The nanobody covers a helical face of a cysteine-rich CPCC domain-containing protein from a Magnetococcales bacterium, along with the neighboring loops, a surface of mixed aromatic, aliphatic and charged side chains. Every structure here is computed, and every effect on binding is a model's judgment of the interface rather than a measurement.

Target: MQATNNDKPRTHCLVCGFDFGQEVIREDDCPCCGFFMGYFWEDAGLEHIRIGRLHWIEKQKARWDSPAMQPAEWSVDKAWAQVRANVPKKFQ

Starting nanobody: QVQLVESGGGLVQPRGSLRLSCAASGFDEDVLLLSWYRQAPGKEREMVSTIVFITGSTNYSDSVKGRFTISRDNAKNTVYLHMNSLKPEDTAVYYCNAFTFRGEPWGQGTQVTVSS

Predicted complex (target, then binder):
């Protein structure tokens, strides 16, 4: 029996770095940036992911799509910190 | 739901000019990027031009560089394709396509015919 798949499950939004706390699936919407994971997946490519992130931070000021889940003292600086901490470097 | 409506197509002589419009409505979502595509009979749909909304950055296929210009009017929520120096090979149905937070809608297309 060969059961190995060495790919790690993705648990974070590639746009904003939000931690879903479980494996992300394409049907998920990110409660932080609001983006549909089915379109903001690895196969969307780096340019589309960066365009989405730039729009979220610059135009929407990093506001959460689900305001009830937004941390206290949230800011654009904290949004960038989340991206840097949680998004794989090749998608930053 | 974002809906896209193209207009401005028509019959034009070679070396002529046209301006296509892509009007977006139903914006509950922000458009991130808008593109013009075209499809000639019997051929696959091909990218013509792209504009990134937040930066204003533009890109063009090699076949239209120097002849076509994409631009945006933020006040009217409309993107234009200014087509100059038209050739018979530019004859096609032109479609606009938007990349948004939650979808990638297409317009129904507008016919451009450059008489030979």
């Amino acid at each position: 029996m060969q059961a190995t798949n060495n790919d790690k499950p993705r648990t974070h939004c590639l746009v904003c770095g939000f931690d879903f706390g479980q494996e992300v699936i394409r049907e998920d919407d990110c409660p932080c940036c609001g983006f549909f994971m089915g379109y903001f997946w690895e196969d969307a490519g780096l340019e589309h992911i960066r365009i989405g992130r730039l729009h979220w931070i610059e135009k929407q000021k990093a506001r959460w799509d689900s305001p009830a889940m937004q941390p206290a003292e949230w800011s654009v600086d904290k949004a960038w910190a989340q991206v840097r901490a949680n998004v794989p470097k090749k998608f930053q | 739901q974002v809906q896209l409506v193209e207009s401005g197509g028509g019959l034009v002589q070679p070396r002529g000019s046209l301006r296509l419009s892509c009007a977006a409505s139903g914006f509950d979502e922000d458009v991130l990027l808008l593109s013009w595509y075209r499809q000639a009979p019997g051929k696959e749909r091909e990218m013509v031009s792209t504009i990134v909304f937040i930066t204003g950055s533009t890109n063009y296929s090699d076949s239209v560089k120097g002849r076509f210009t994409i631009s945006r009017d933020n006040a009217k929520n409309t993107v234009y394709l200014h087509m100059n120096s038209l050739k018979p090979e530019d004859t096609a149905v032109y479609y606009c396509n938007a990349f948004t937070f939650r979808g990638e809608p297409w317009g129904q297309g507008t016919q451009v015919t450059v008489s030979s």

Numbering runs sequentially along each chain, not by an antibody scheme. Each round mutates the template, the best binder so far.

We begin with L32D/R102F, and predicted binding falls sharply. In the template, CDR1 Leu32 rests against target Phe40 and His55, while CDR3 Arg102 hydrogen-bonds to the backbone of target Gly34 and forms a salt bridge with target Asp65. The variant has no reliable pose. Burying a carboxylate and removing the salt bridge could each be responsible.

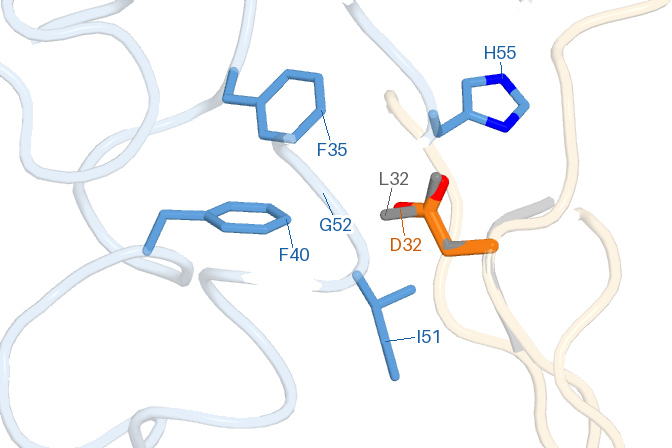
L32D overlaid on the template's pose near target Phe40 and His55, with the old side chain gray, the new one orange and target residues blue. Dashes in these pictures mark polar contacts in a single prediction; the text goes by what most predictions agree on, which may be fewer bonds.

For V52K/I54W/T100S/R102Y, computed affinity is far lower. CDR2 Val52 normally meets target Ile51, and binder Ile54 lies across target Leu54, Glu58 and Lys59. The model cannot place the variant with confidence. Added charge and bulk may crowd this helix, but the arginine is gone too.

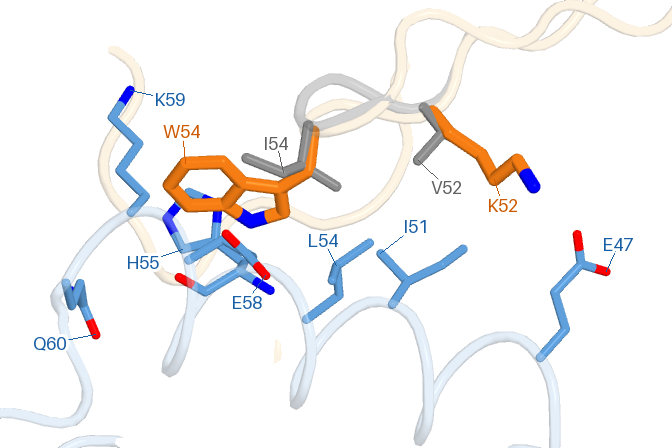
V52K/I54W overlaid on the template's pose beside target Ile51, Leu54, Glu58 and Lys59.

The calculations find T100D roughly neutral, and the template stays. Threonine or aspartate, this CDR3 residue only grazes target Phe40, which probably explains the tolerance. Nearby contacts shuffle, and binder Arg102 loses its salt bridge without an evident net cost.

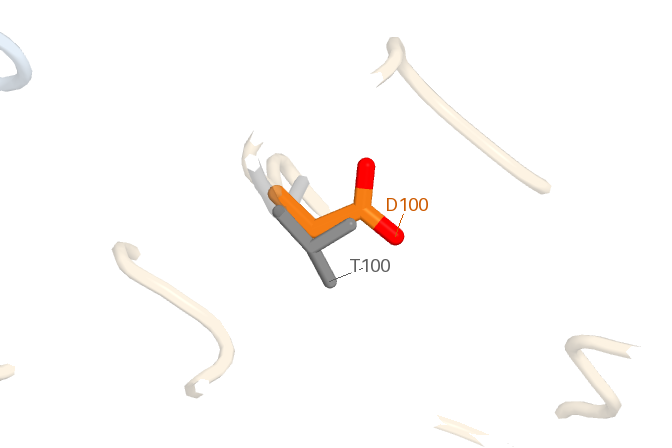
T100D, with no target residue close enough to be drawn.

L32S is predicted to perform worse than the template. Serine is too small and polar to replace leucine against target Phe40 and His55, and the pose becomes uncertain. This single mutation suggests that binder position 32 needs a nonpolar side chain.

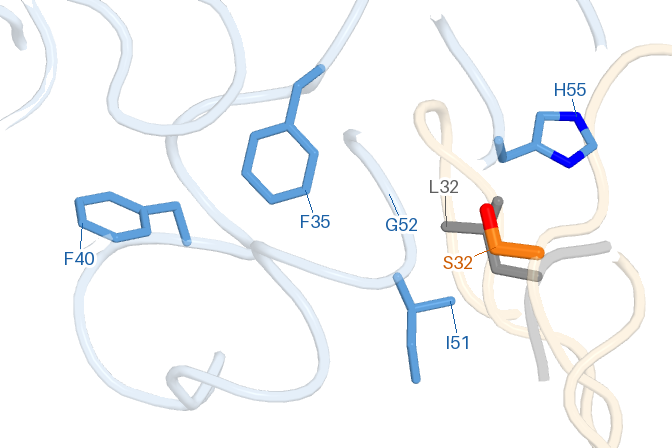
L32S among target Phe35, Phe40, Ile51 and His55.

Make F99W/F101V in CDR3, and expected binding goes down. Binder Trp99 keeps the phenylalanine's contacts with target Phe40 and His48 and adds Tyr39 and Ala44. Binder Val101 holds on to target Phe35 and the main-chain hydrogen bond with Phe36, but cannot reach His55 and Gln60 as phenylalanine does.

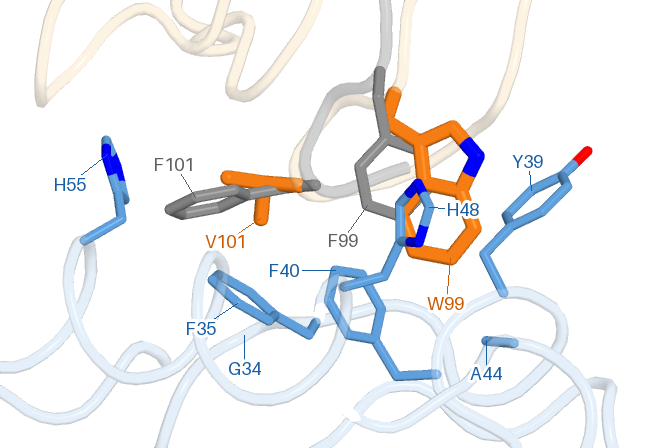
F99W/F101V with target Phe35, Tyr39, Phe40, His48 and His55.

With F99W alone, predicted affinity drops steeply and no dependable pose emerges. The indole may be too large for the space by target Phe40 and His48. It does less harm alongside binder Val101, perhaps because a smaller neighbor lets the loop adjust.

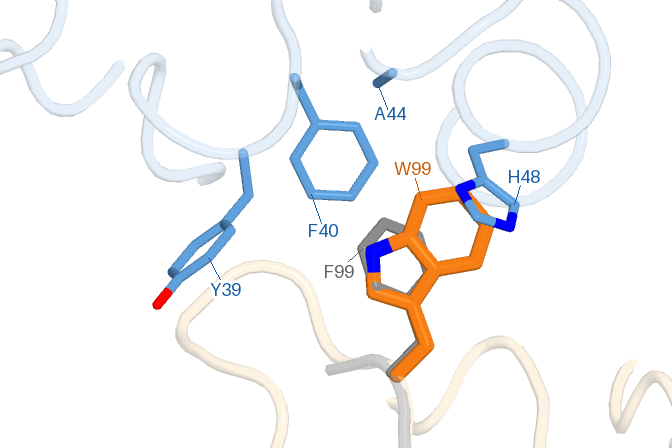
F99W overlaid on the template's pose near target Tyr39, Phe40 and His48.

Our calculations indicate that F101Y/R102F strongly disfavors the complex. A hydroxyl joins the ring that lies against target Phe35, His55 and Gln60, and the arginine's polar links to target Gly34 and Asp65 become impossible. With the pose unresolved, the two effects cannot be separated.

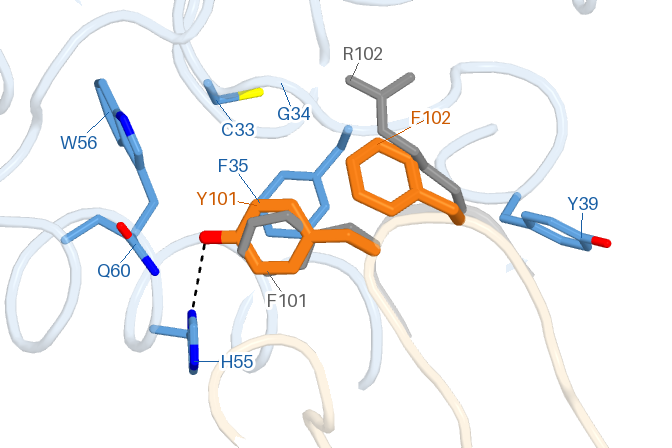
F101Y/R102F near target Gly34, Phe35, His55 and Gln60.

F53S/F101K outperforms the template in the prediction and replaces it. Binder Lys101 keeps the contact with target Phe35 and the main-chain bond to Phe36, and adds hydrogen bonds to the target's Cys33 backbone and Gln60. Lysine seems suited here because its methylenes can pack while its amine reaches polar partners. Binder Asp30 also gains a salt bridge with target Lys59. CDR2 residue 53 makes no lasting contact in either form, though its contribution is not isolated.

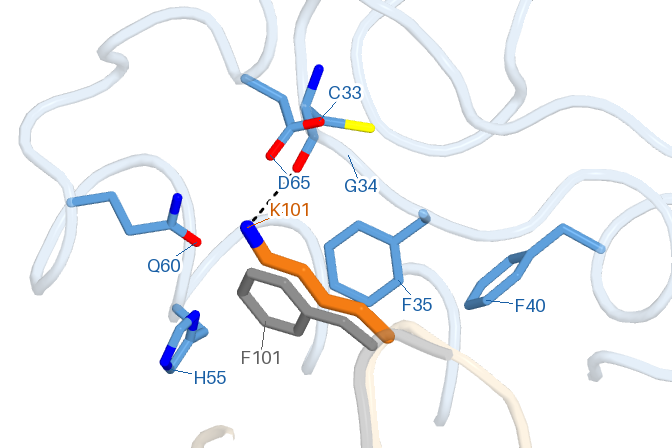
F101K with target Cys33, Gly34, Phe35 and Gln60.

Introduce D30L, and modelled binding goes far down. In CDR1, Asp30 hydrogen-bonds to target His55 and pairs with target Lys59, whereas leucine finds no stable partner. This edge of the site appears to favor a polar, acidic group.

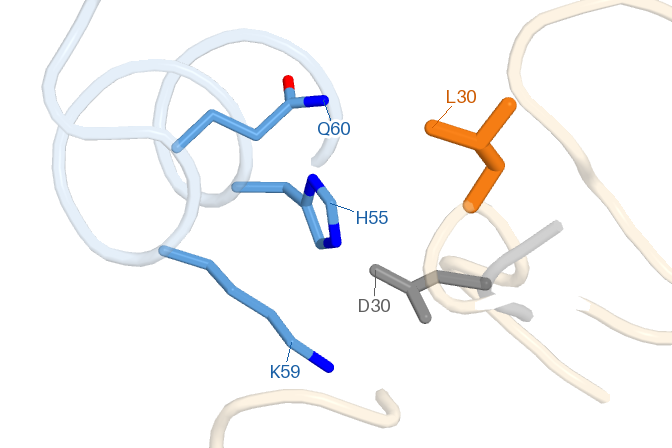
D30L beside target His55, Lys59 and Gln60.

For F99S, the affinity prediction is down. Binder Phe99 now sits among target Phe35, Tyr39 and His48, and serine retains only the histidine. Taken with the tryptophan results, this suggests an aromatic pocket sized for phenylalanine.

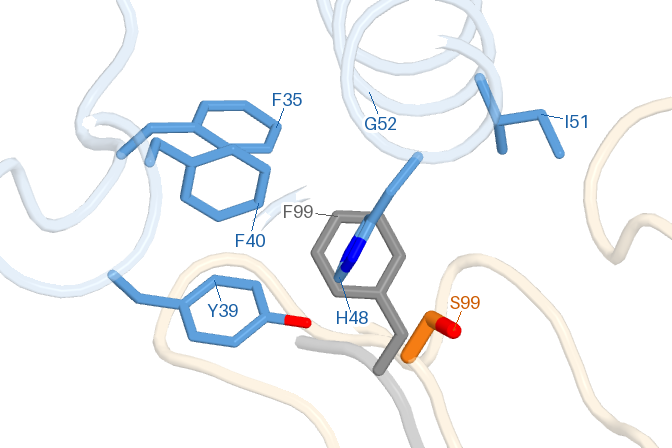
F99S among target Phe35, Tyr39 and His48.

The calculations favor E29D/L32V/L34T/S57D, which becomes the template. Binder Asp29 makes a backbone hydrogen bond with target His55, where glutamate had no steady contact, although binder Asp30 gives up its own bond to that histidine. Binder Val32 keeps the leucine's current partners, target Phe35 and His55, and adds Ile51. Binder residues 34 and 57 stay out of contact. Shorter side chains may seat CDR1 better, but the gain belongs to the whole set.

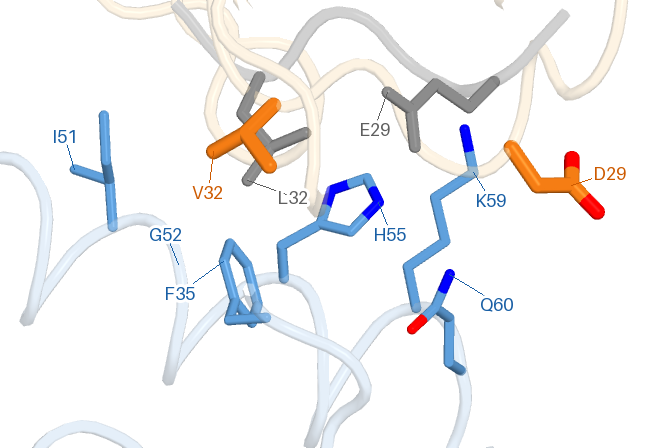
E29D/L32V with target Phe35, Ile51, His55 and Lys59.

F99N/K101I/R102Q/E104T is predicted to fare far worse than the template, and its placement is unreliable. CDR3 loses its aromatic ring, the lysine's amine and the arginine's charge together, along with the glutamate lying against target Tyr39. Any of these could matter.

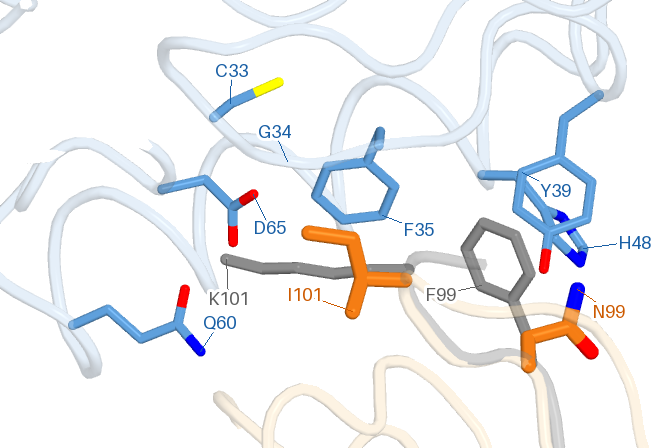
F99N/K101I overlaid on the template's pose near target Cys33, Phe35, Tyr39, His48 and Gln60.

Trim CDR2 with I54V, and predicted binding goes up, so this mutation is carried forward. Valine still touches target Leu54 and Lys59 but trades Glu58 for His55. Meanwhile binder Asp29 gains a salt bridge with target Lys59 and a hydrogen bond to Gln60. Removing one methyl group plausibly lets both loops settle against the helix.

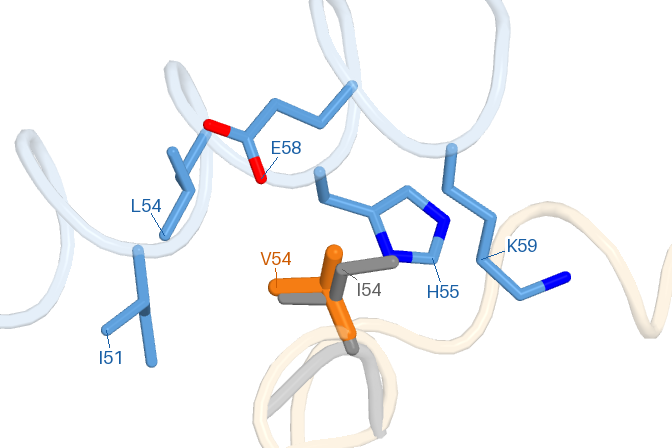
I54V against target Leu54, His55, Glu58 and Lys59.

Computed affinity declines with D29E/V54F. The longer binder Glu29 loses the aspartate's hold on target His55, Lys59 and Gln60. Binder Phe54 meets target Glu58 and Lys59 but leaves Leu54 and His55. Both changes are consistent with a preference for short side chains here.

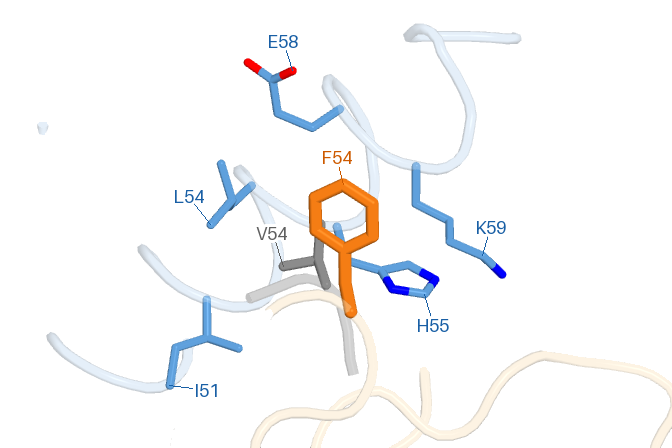
V54F beside target Leu54, His55, Glu58 and Lys59.

By our calculations, V54L/T100K/R102L/E104D heavily disfavors binding. Binder Leu102 still lies against target Asp29 and Phe36, but cannot bond to Gly34 or Asp65. Binder Leu54 swaps target His55 for Glu58, binder Asp104 slips to the fringe of target Tyr39, and binder Lys100 preserves a backbone bond to that tyrosine. The arginine's lost polar contacts are a likely, though unisolated, cause.

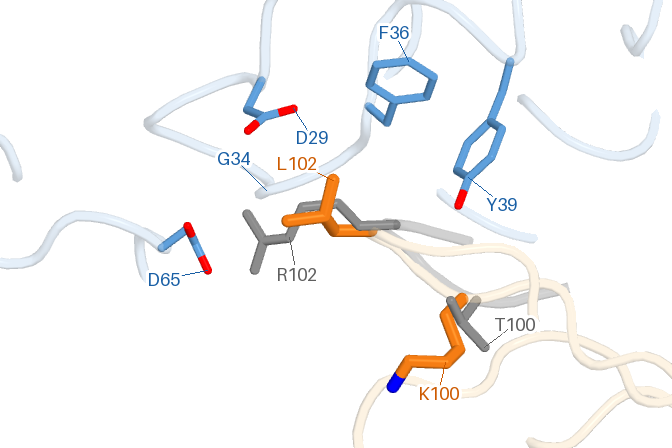
T100K/R102L near target Asp29, Gly34, Phe36, Tyr39 and Asp65.

V31I/V32L performs far below the template in the model. Binder Leu32 touches the same target Phe35, Ile51 and His55 as valine, and residue 31 goes from brushing that histidine to no lasting contact. The clearer change is at binder Asp29, which loses its salt bridge and backbone bonds to the helix. The extra bulk may displace CDR1.

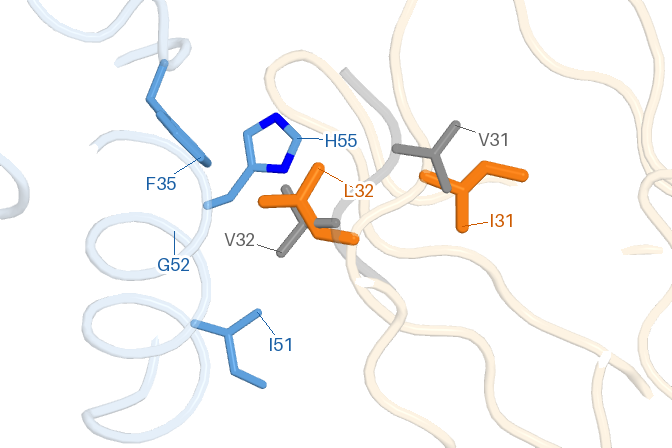
V31I/V32L with target Phe35, Ile51, Gly52 and His55.

Make F99N/R102Y, and expected binding drops greatly. Binder Asn99 scarcely reaches target His48 and leaves Phe35 and Tyr39 behind. Binder Tyr102 hydrogen-bonds to target Asp65, but supplies neither the arginine's charge nor its bond to the Gly34 backbone. Contacts loosen in CDR1 as well, suggesting that the loops support each other.

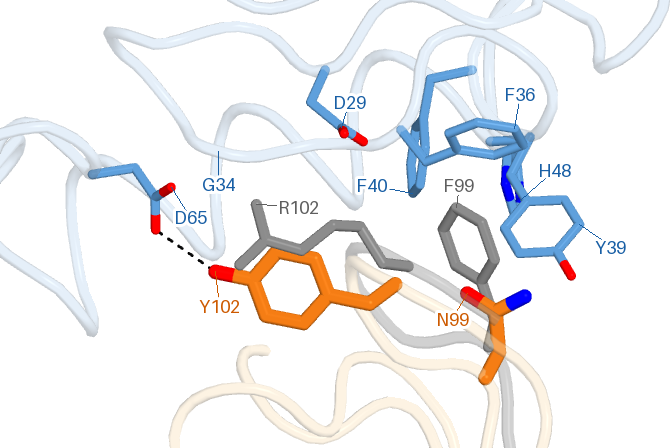
F99N/R102Y near target Gly34, Phe36, Tyr39, His48 and Asp65.

The best design is therefore the template carrying E29D/L32V/L34T/F53S/I54V/S57D/F101K. It has a confidently modelled interface and is predicted to bind far better than the starting nanobody.

Final nanobody: QVQLVESGGGLVQPRGSLRLSCAASGFDDDVVLTSWYRQAPGKEREMVSTIVSVTGDTNYSDSVKGRFTISRDNAKNTVYLHMNSLKPEDTAVYYCNAFTKRGEPWGQGTQVTVSS

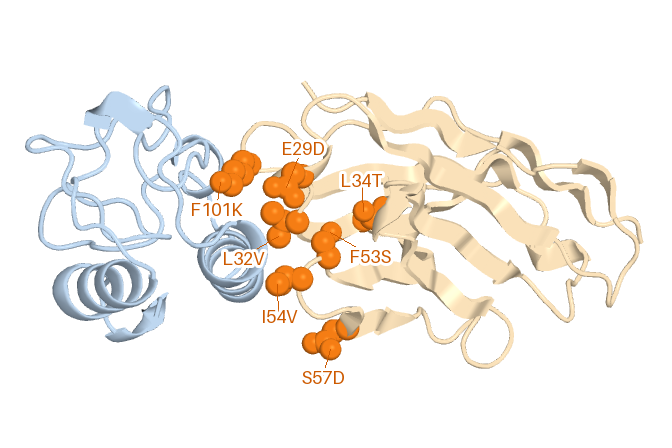
The whole final complex, with the target pale blue, the binder pale orange and side chains that differ from the start as orange spheres.

Along the target helix, the predictions favor compact nonpolar side chains, with valines at binder positions 32, 52 and 54 covering target Ile51, Leu54 and His55. At the polar rim formed by target Lys59 and Gln60, they favor aspartates at binder positions 29 and 30. In CDR3 they favor Phe99 among target Phe35, Tyr39 and His48, Lys101 reaching the target's Cys33 backbone and Gln60, and Arg102 spanning target Gly34 and Asp65. That arginine is never replaced alone, but every variant lacking it is predicted to bind far worse. Binder position 100, which bonds through its backbone, looks more permissive. The changes to avoid are a polar residue at 32, a hydrophobe at 30, extra bulk at 31, 32 or 54, and either tryptophan or a small polar residue at 99.